# Nanobody design against Digenea major vault protein

Target, the major vault protein from Digenea (possibly a single domain): MEGHHKERCAVIRIAQYQYVHVFNENTNVTRLVLGPRTYVCLKDEKISVSPTNMISVPPMHSCLVENPILKSPSGDPVFDANGQVKLRLGCTEYRFHQDPFPLYPGEKLKSSVEKLPVVNTNQALCLRALVDFVDGDGLQRIAGQRWLFEGPGESHIISVS

Starting binder, a 118-residue nanobody (VHH): QVQLVESGGGLVQAGGSLRLSCAASGSTISDLDIGWYRQAPGKQRDFLAVINTQGITDYADSVKGRFTISRDNAKNTAYLQMNSLKVEDTAVYYCAADGRTPQSFAYWGQGTQVTVSS

Modelled complex:
Amino acid sequence: MEGHHKERCAVIRIAQYQYVHVFNENTNVTRLVLGPRTYVCLKDEKISVSPTNMISVPPMHSCLVENPILKSPSGDPVFDANGQVKLRLGCTEYRFHQDPFPLYPGEKLKSSVEKLPVVNTNQALCLRALVDFVDGDGLQRIAGQRWLFEGPGESHIISVS
Amino acid sequence: QVQLVESGGGLVQAGGSLRLSCAASGSTISDLDIGWYRQAPGKQRDFLAVINTQGITDYADSVKGRFTISRDNAKNTAYLQMNSLKVEDTAVYYCAADGRTPQSFAYWGQGTQVTVSS
Repeated sequence: MEGHHKERCAVIRIAQYQYVHVFNENTNVTRLVLGPRTYVCLKDEKISVSPTNMISVPPMHSCLVENPILKSPSGDPVFDANGQVKLRLGCTEYRFHQDPFPLYPGEKLKSSVEKLPVVNTNQALCLRALVDFVDGDGLQRIAGQRWLFEGPGESHIISVS
Repeated sequence: QVQLVESGGGLVQAGGSLRLSCAASGSTISDLDIGWYRQAPGKQRDFLAVINTQGITDYADSVKGRFTISRDNAKNTAYLQMNSLKVEDTAVYYCAADGRTPQSFAYWGQGTQVTVSS
């Protein structure tokens, strides 16, 4: 595990729809700071991720996030006793069209933002479940199960979480 | 849960001074980073000044030397002293606070109008 900080910065400008990660040398906690704001580091703080644009997923697109944060039933991030955000390590999560979102410390964008496949009349996709789940029609799908998504219509990306 | 109320705005002639106040409630100001911003009609919100919990400050170049940010923890209030005011300083002035929680986000006041006449 790398206790990494790329630069020492006393003052940083964070634009709307940007974020940074701030590492605290005394607590070893990294936290997310969202713009818009001007942020003045404490003496024990370092910027570990410079200002970065939030991820934008347009309609009809998706992306894949590795190590997504653990969320409470209300959808809020869960933090450990030290204040570090908890991750679902080794898991992946598809993200669809939504408001721009940041990556929390430890999350990674595994795939680029990609178009969803569109199935035309007389076409079908062969889908395979990666995990057990209940699909949009209420059918139980078992890991490894395959089925056809017949057109016309937009395909659904199967959640792997 | 922090609430911020700006006061001290008004009409002032160019070359004059005003002191804006930002009264905090729902939390102690000593745990907050405090910033001042302004927005003129049709323009983006501009950064003016910031003071962190350790007392370290920064200023926008356009106001450096004319404006001074400070805080009084006993009164739970932050201030922006504005000297040598110019017509281009006319705007709505906002106080903002950051509680430095793990889910850091800003609290904003409703703003106070400052109008500088020639």

Numbering is sequential along each chain and follows no antibody scheme. The site centres on the target strand R37 to V40 and the loop after it, C41 to K43. The binder's CDR2 lies against target V40 to K43, and its D58 forms a salt bridge with target R13. CDR3 reaches target R37, Y39, L42, E45 and F79.

All structures here are computed, and each outcome reflects a predicted interface rather than a measured affinity. Every variant is built on and compared with the baseline, the best design so far.

## 1. Q54R

What Q54R does to predicted binding is weaken it sharply. In the baseline, CDR2 residue Q54 packs against target L42 and K43 and hydrogen-bonds to the K43 backbone. The variant cannot be docked with confidence. Arginine is longer and brings positive charge near a lysine, either of which could disturb that fit.

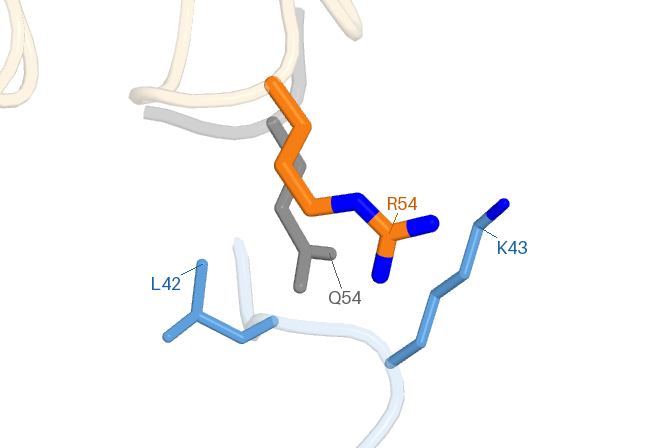
Q54R, laid onto the baseline pose beside target L42 and K43, with the old side chain gray, the new one orange and target residues blue. Here and below, any dashes link polar atoms that lie close in one sampled model; the description keeps to bonds found in a majority of the models.

## 2. R100Q

With R100Q, the binder is predicted to bind the target far less readily. R100, in CDR3, forms a salt bridge with target E45, hydrogen-bonds to Y39 and rests on Y39 and L42. Glutamine yields no reliable model of the complex. Losing arginine's charge and reach apparently outweighs any relief from repulsion by nearby target R31.

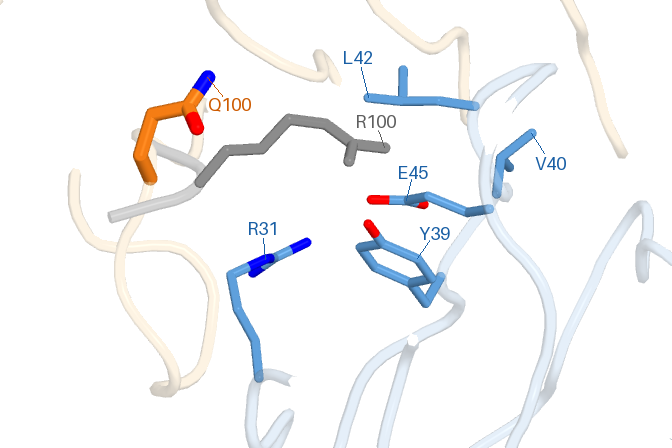
R100Q among target R31, Y39, V40, L42 and E45.

## 3. P102A

The sequence containing P102A is modelled to bind about as tightly as the baseline. The CDR3 proline sits against target F79, whereas alanine only grazes F79 and L32. The proline ring therefore seems dispensable. The baseline stays as it is.

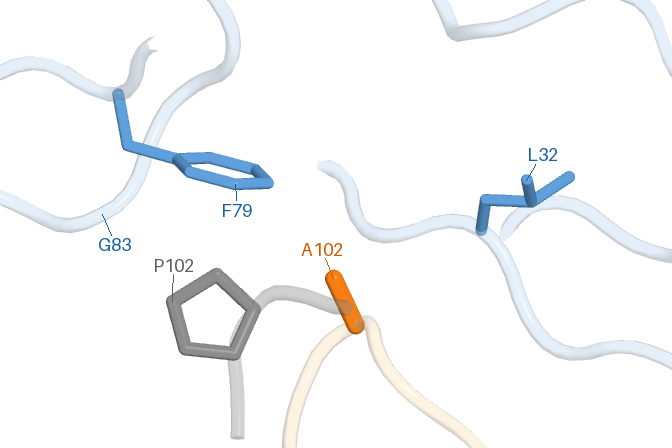
P102A near target L32, F79 and G83.

## 4. Q54V

Predicted binding after Q54V is reduced. Valine still meets target L42 but loses both the packing and the hydrogen bond with K43. Binder N52 also loses its bond to the target C41 backbone, and binder I56 leaves K43. New contacts with target R31 and R37 do not compensate, which suggests that the grip on this loop matters more.

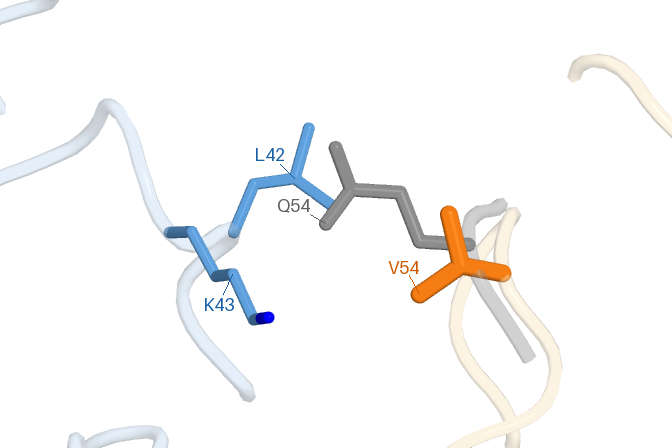
Q54V beside target L42 and K43.

## 5. N52S

N52S greatly weakens predicted binding. N52, in CDR2, hydrogen-bonds to the backbone of target V40 and C41 and packs against V40. With serine, the binder's placement becomes uncertain. A shorter side chain with a single hydroxyl probably cannot replace an amide that both donates and accepts hydrogen bonds.

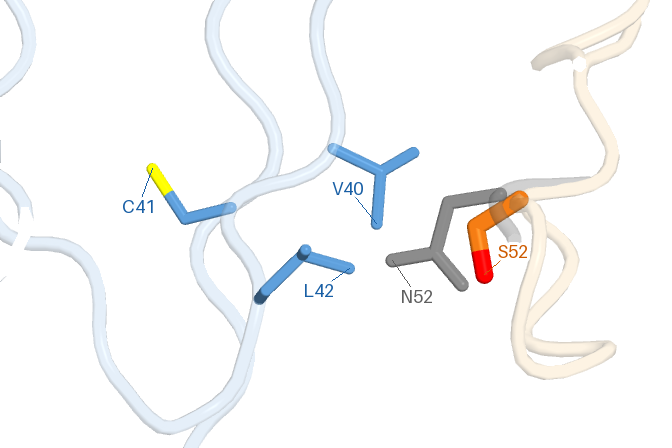
N52S next to target V40, C41 and L42.

## 6. Q54N

The effect of Q54N on computed binding is a large loss. Asparagine keeps the amide but is shorter by a methylene, and no dependable pose emerges. The amide alone is evidently insufficient: it may need glutamine's length to lie along target L42 and reach the K43 backbone.

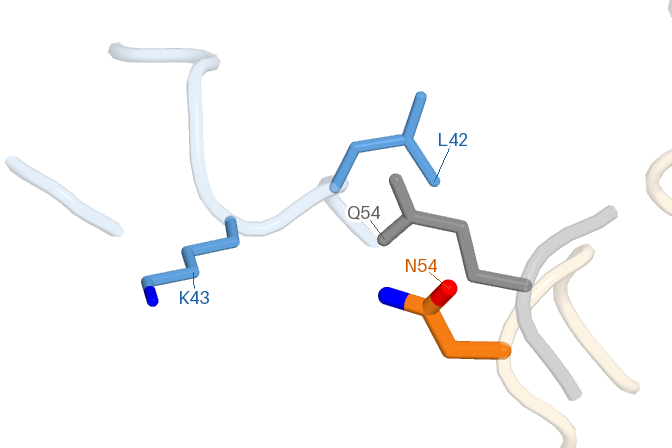
Q54N alongside target L42 and K43.

## 7. I56V

Carrying I56V, the binder is expected to bind much as before. CDR2 residue I56 touches target V40 and K43, and the smaller valine retains only V40. Elsewhere, binder Y37 gains contact with target R37, and binder D98 and R100 with target R31. These shifts may offset a minor loss. The edit is not carried forward.

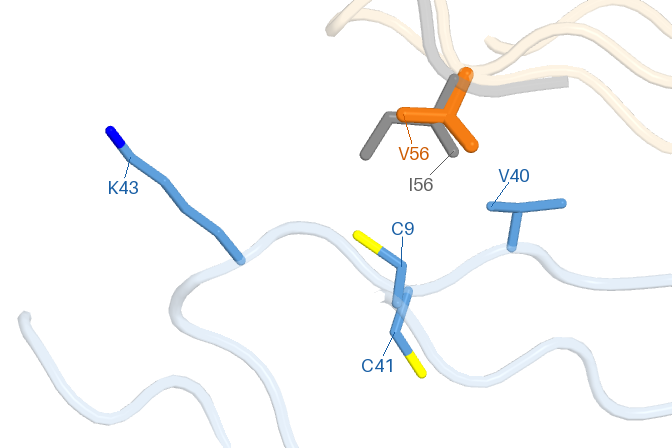
I56V with target C9, V40, C41 and K43.

## 8. R100G

The sequence containing R100G is predicted to bind much more loosely. Glycine has no side chain to pair with target E45 or cover Y39 and L42, and the complex cannot be modelled reliably. Extra CDR3 flexibility may add to the cost, though the glutamine result already points to the missing arginine.

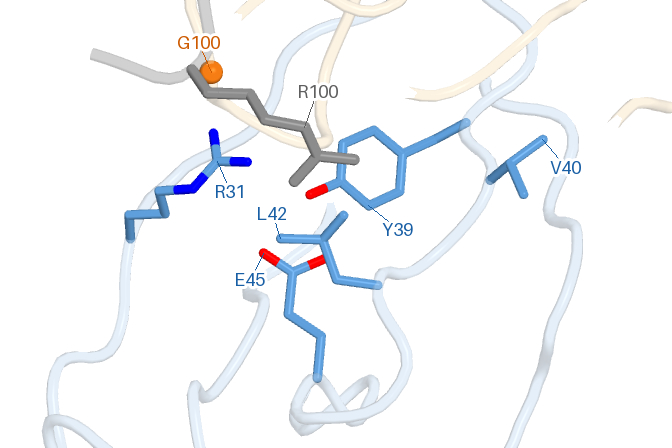
R100G, laid onto the baseline pose, with target R31, Y39, V40, L42 and E45.

## 9. P102K

Modelled binding after P102K is improved. Lysine preserves the contact with target F79 and extends to G83. Its long aliphatic stem plausibly covers more of this surface than proline or alanine does, and no salt bridge appears for its charged tip. P102K joins the baseline.

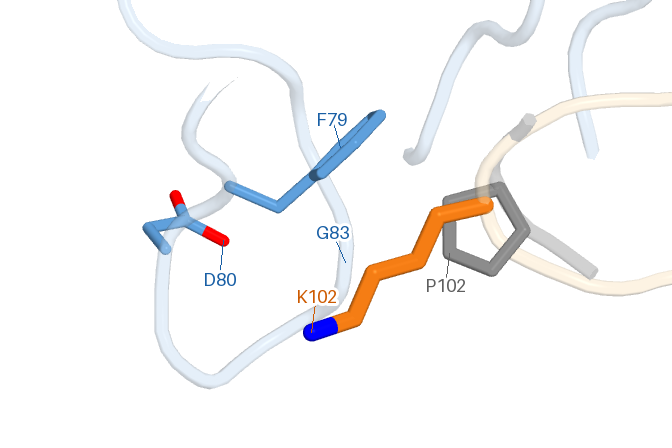
P102K near target F79, D80 and G83.

## 10. S104I

S104I severely weakens predicted binding. In the baseline, CDR3 residue S104 lies against target V33. Isoleucine makes no consistent contact with the target, and the salt bridge between binder D33, in CDR1, and target R37 disappears. Although V33 is hydrophobic, a bulky branched side chain may not fit beside it.

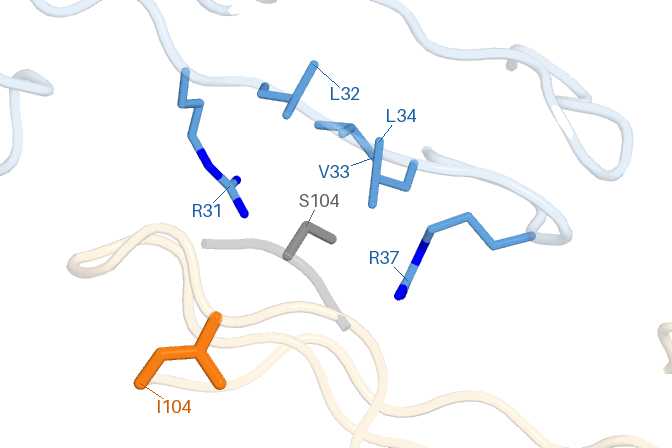
S104I facing target R31 to L34 and R37.

## 11. S104V

What S104V does to computed binding is weaken it, though less than isoleucine does. Valine keeps the contact with target V33, but binder D33 again loses its salt bridge to target R37. Binder I56 also leaves target C9, and binder K102 leaves target F79. Branching here may shift the binder enough to loosen other contacts.

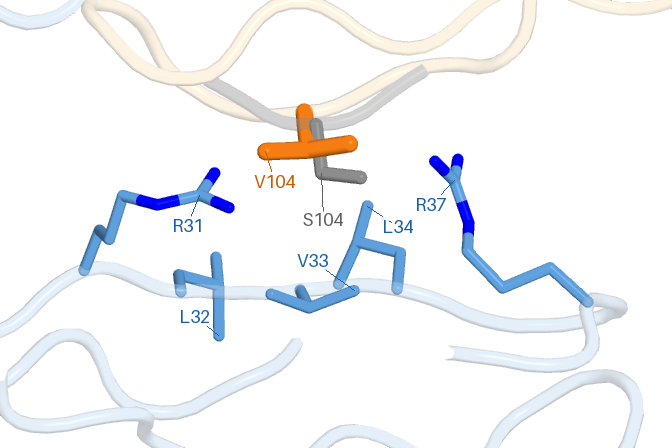
S104V opposite target R31 to L34 and R37.

## 12. S104A

With S104A, the binder is predicted to bind less readily. Alanine gives up serine's packing on target V33 and merely brushes L32 and L34, while binder I56 loses target C9. Crowding is an unlikely cause with so small a residue, so this position seems to need a close fit as well as modest size.

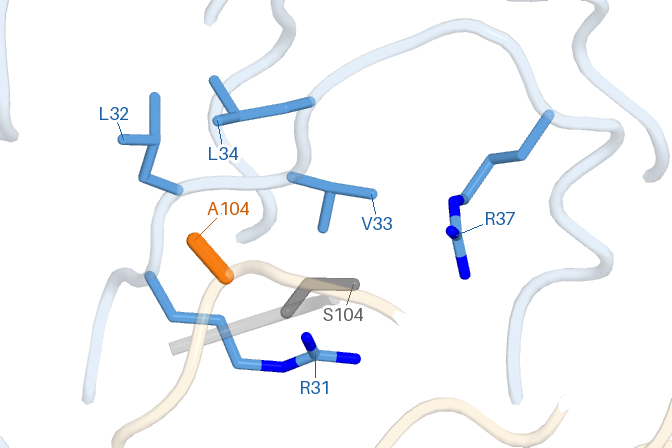
S104A with target R31 to L34 and R37.

## 13. R100V

The sequence containing R100V is expected to bind far more loosely, and it gives no trustworthy pose. Valine is hydrophobic but can neither hydrogen-bond to target Y39 nor pair with E45. Together with glutamine and glycine, it suggests that this site depends on a long, positively charged side chain.

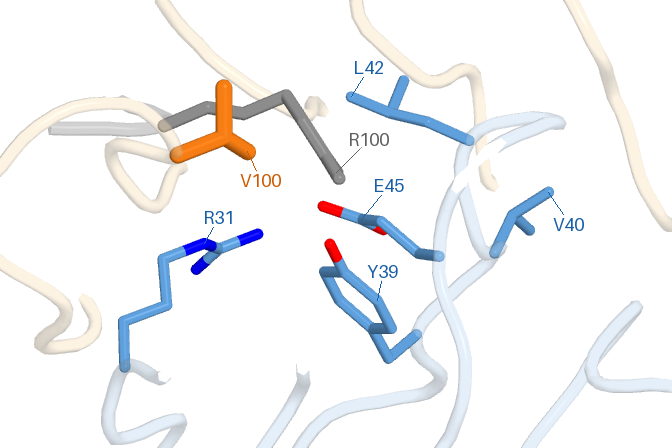
R100V among target R31, Y39, V40, L42 and E45.

## 14. Q54G

Predicted binding after Q54G is much reduced. Glycine hardly reaches target L42 and loses the hydrogen bond to the K43 backbone. Binder N52 also comes away from L42, and binder I56 from K43, while binder R100 gains packing on target R31. Glutamine appears to help seat its CDR2 neighbours on the target loop.

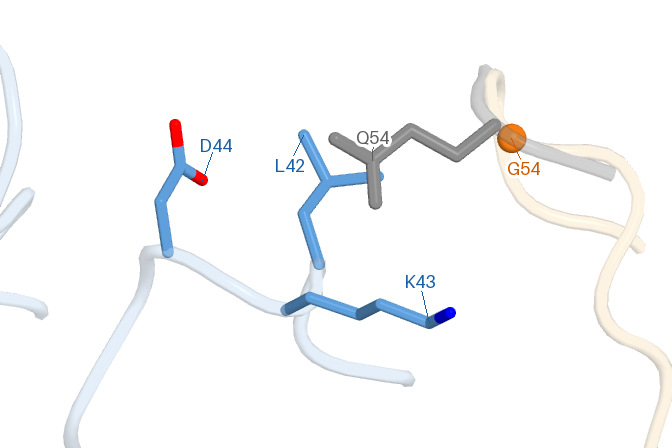
Q54G beside target L42, K43 and D44.

## 15. A106Y

A106Y improves predicted binding. The CDR3 alanine has no lasting contact with the target, whereas tyrosine packs against target R37. An aromatic ring suits arginine's flat, charged end and aliphatic stem, and this gain presumably outweighs binder N52 losing its packing on target V40. The baseline becomes P102K/A106Y.

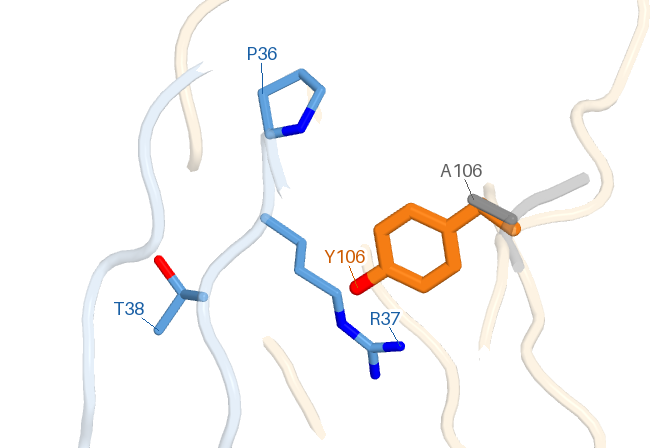
A106Y next to target P36, R37 and T38.

## 16. D98N

The effect of D98N on modelled binding is a steep drop. Asparagine at this CDR3 position still packs on target R37, but a neutral hydrogen bond replaces aspartate's salt bridge. Binder S104 loses target V33 and a hydrogen bond to R37, and binder Q103 loses its bond to target Y104. New CDR2 packing on target T38 and V40 does not make up for this. Since the two side chains are similar in shape, the negative charge is probably what counts.

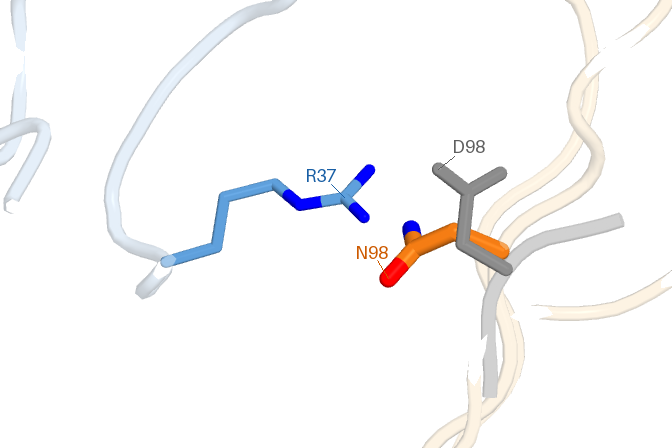
D98N against target R37.

## 17. S104P

Carrying S104P, the binder is predicted to bind more readily. In this baseline, serine touches target V33 and hydrogen-bonds to R37. Proline instead packs on target L32 and L34, and its backbone hydrogen-bonds to that of L34. Binder D98 gains a salt bridge with target R31, while binder Q103 loses its bond to target Y104.

The compact ring may hold CDR3 in a shape that meets this strand, something isoleucine, valine and alanine would not enforce. The baseline becomes P102K/S104P/A106Y.

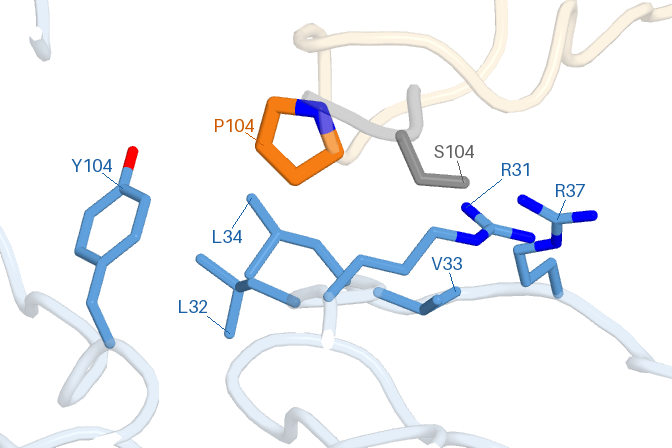
S104P with target R31 to L34, R37 and Y104.

## 18. T53I

The sequence containing T53I is computed to bind with essentially unchanged tightness. Threonine in CDR2 only skims target L42. Isoleucine packs against it, but binder I56 loses contact with target C9, and the two effects may cancel. The edit is not kept.

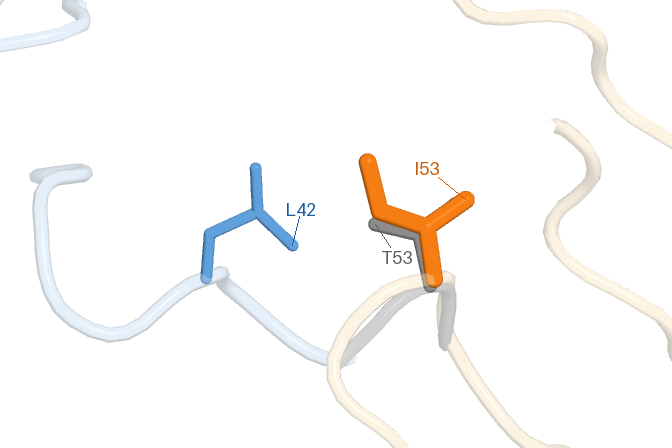
T53I beside target L42.

## The final design

The best design overall is P102K/S104P/A106Y, with all three edits in CDR3. It is predicted to bind far better than the starting nanobody, and its interface is modelled with confidence.

Final sequence: QVQLVESGGGLVQAGGSLRLSCAASGSTISDLDIGWYRQAPGKQRDFLAVINTQGITDYADSVKGRFTISRDNAKNTAYLQMNSLKVEDTAVYYCAADGRTKQPFYYWGQGTQVTVSS

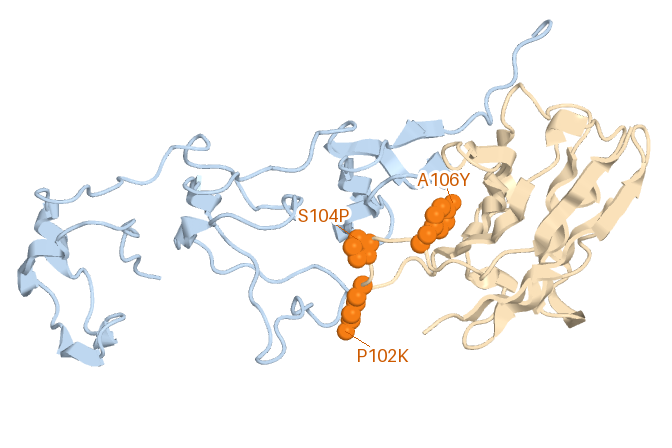
The whole final complex, with the target pale blue, the binder pale orange and the side chains that differ from the start as orange spheres.

## What this target wants from a binder

The predictions favor precisely placed polar anchors. In CDR2, these are the amides of N52 and Q54, which bond to the target backbone at V40, C41 and K43. In CDR3, they are R100, reaching target Y39 and E45, and the acidic D98, pairing with target R31 and R37. Binder D33 and D58 add salt bridges to target R37 and R13 respectively, although neither is tested by an edit.

Around these anchors, the models prefer lysine at binder position 102 against target F79, proline at 104 against target L32 and L34, and tyrosine at 106 on target R37. Binder positions 53 and 56 tolerate the modest changes tried, without benefit.

The predictions argue against shortening N52, replacing Q54 even with asparagine, removing the charge at D98 or R100, and putting isoleucine, valine or alanine at binder position 104.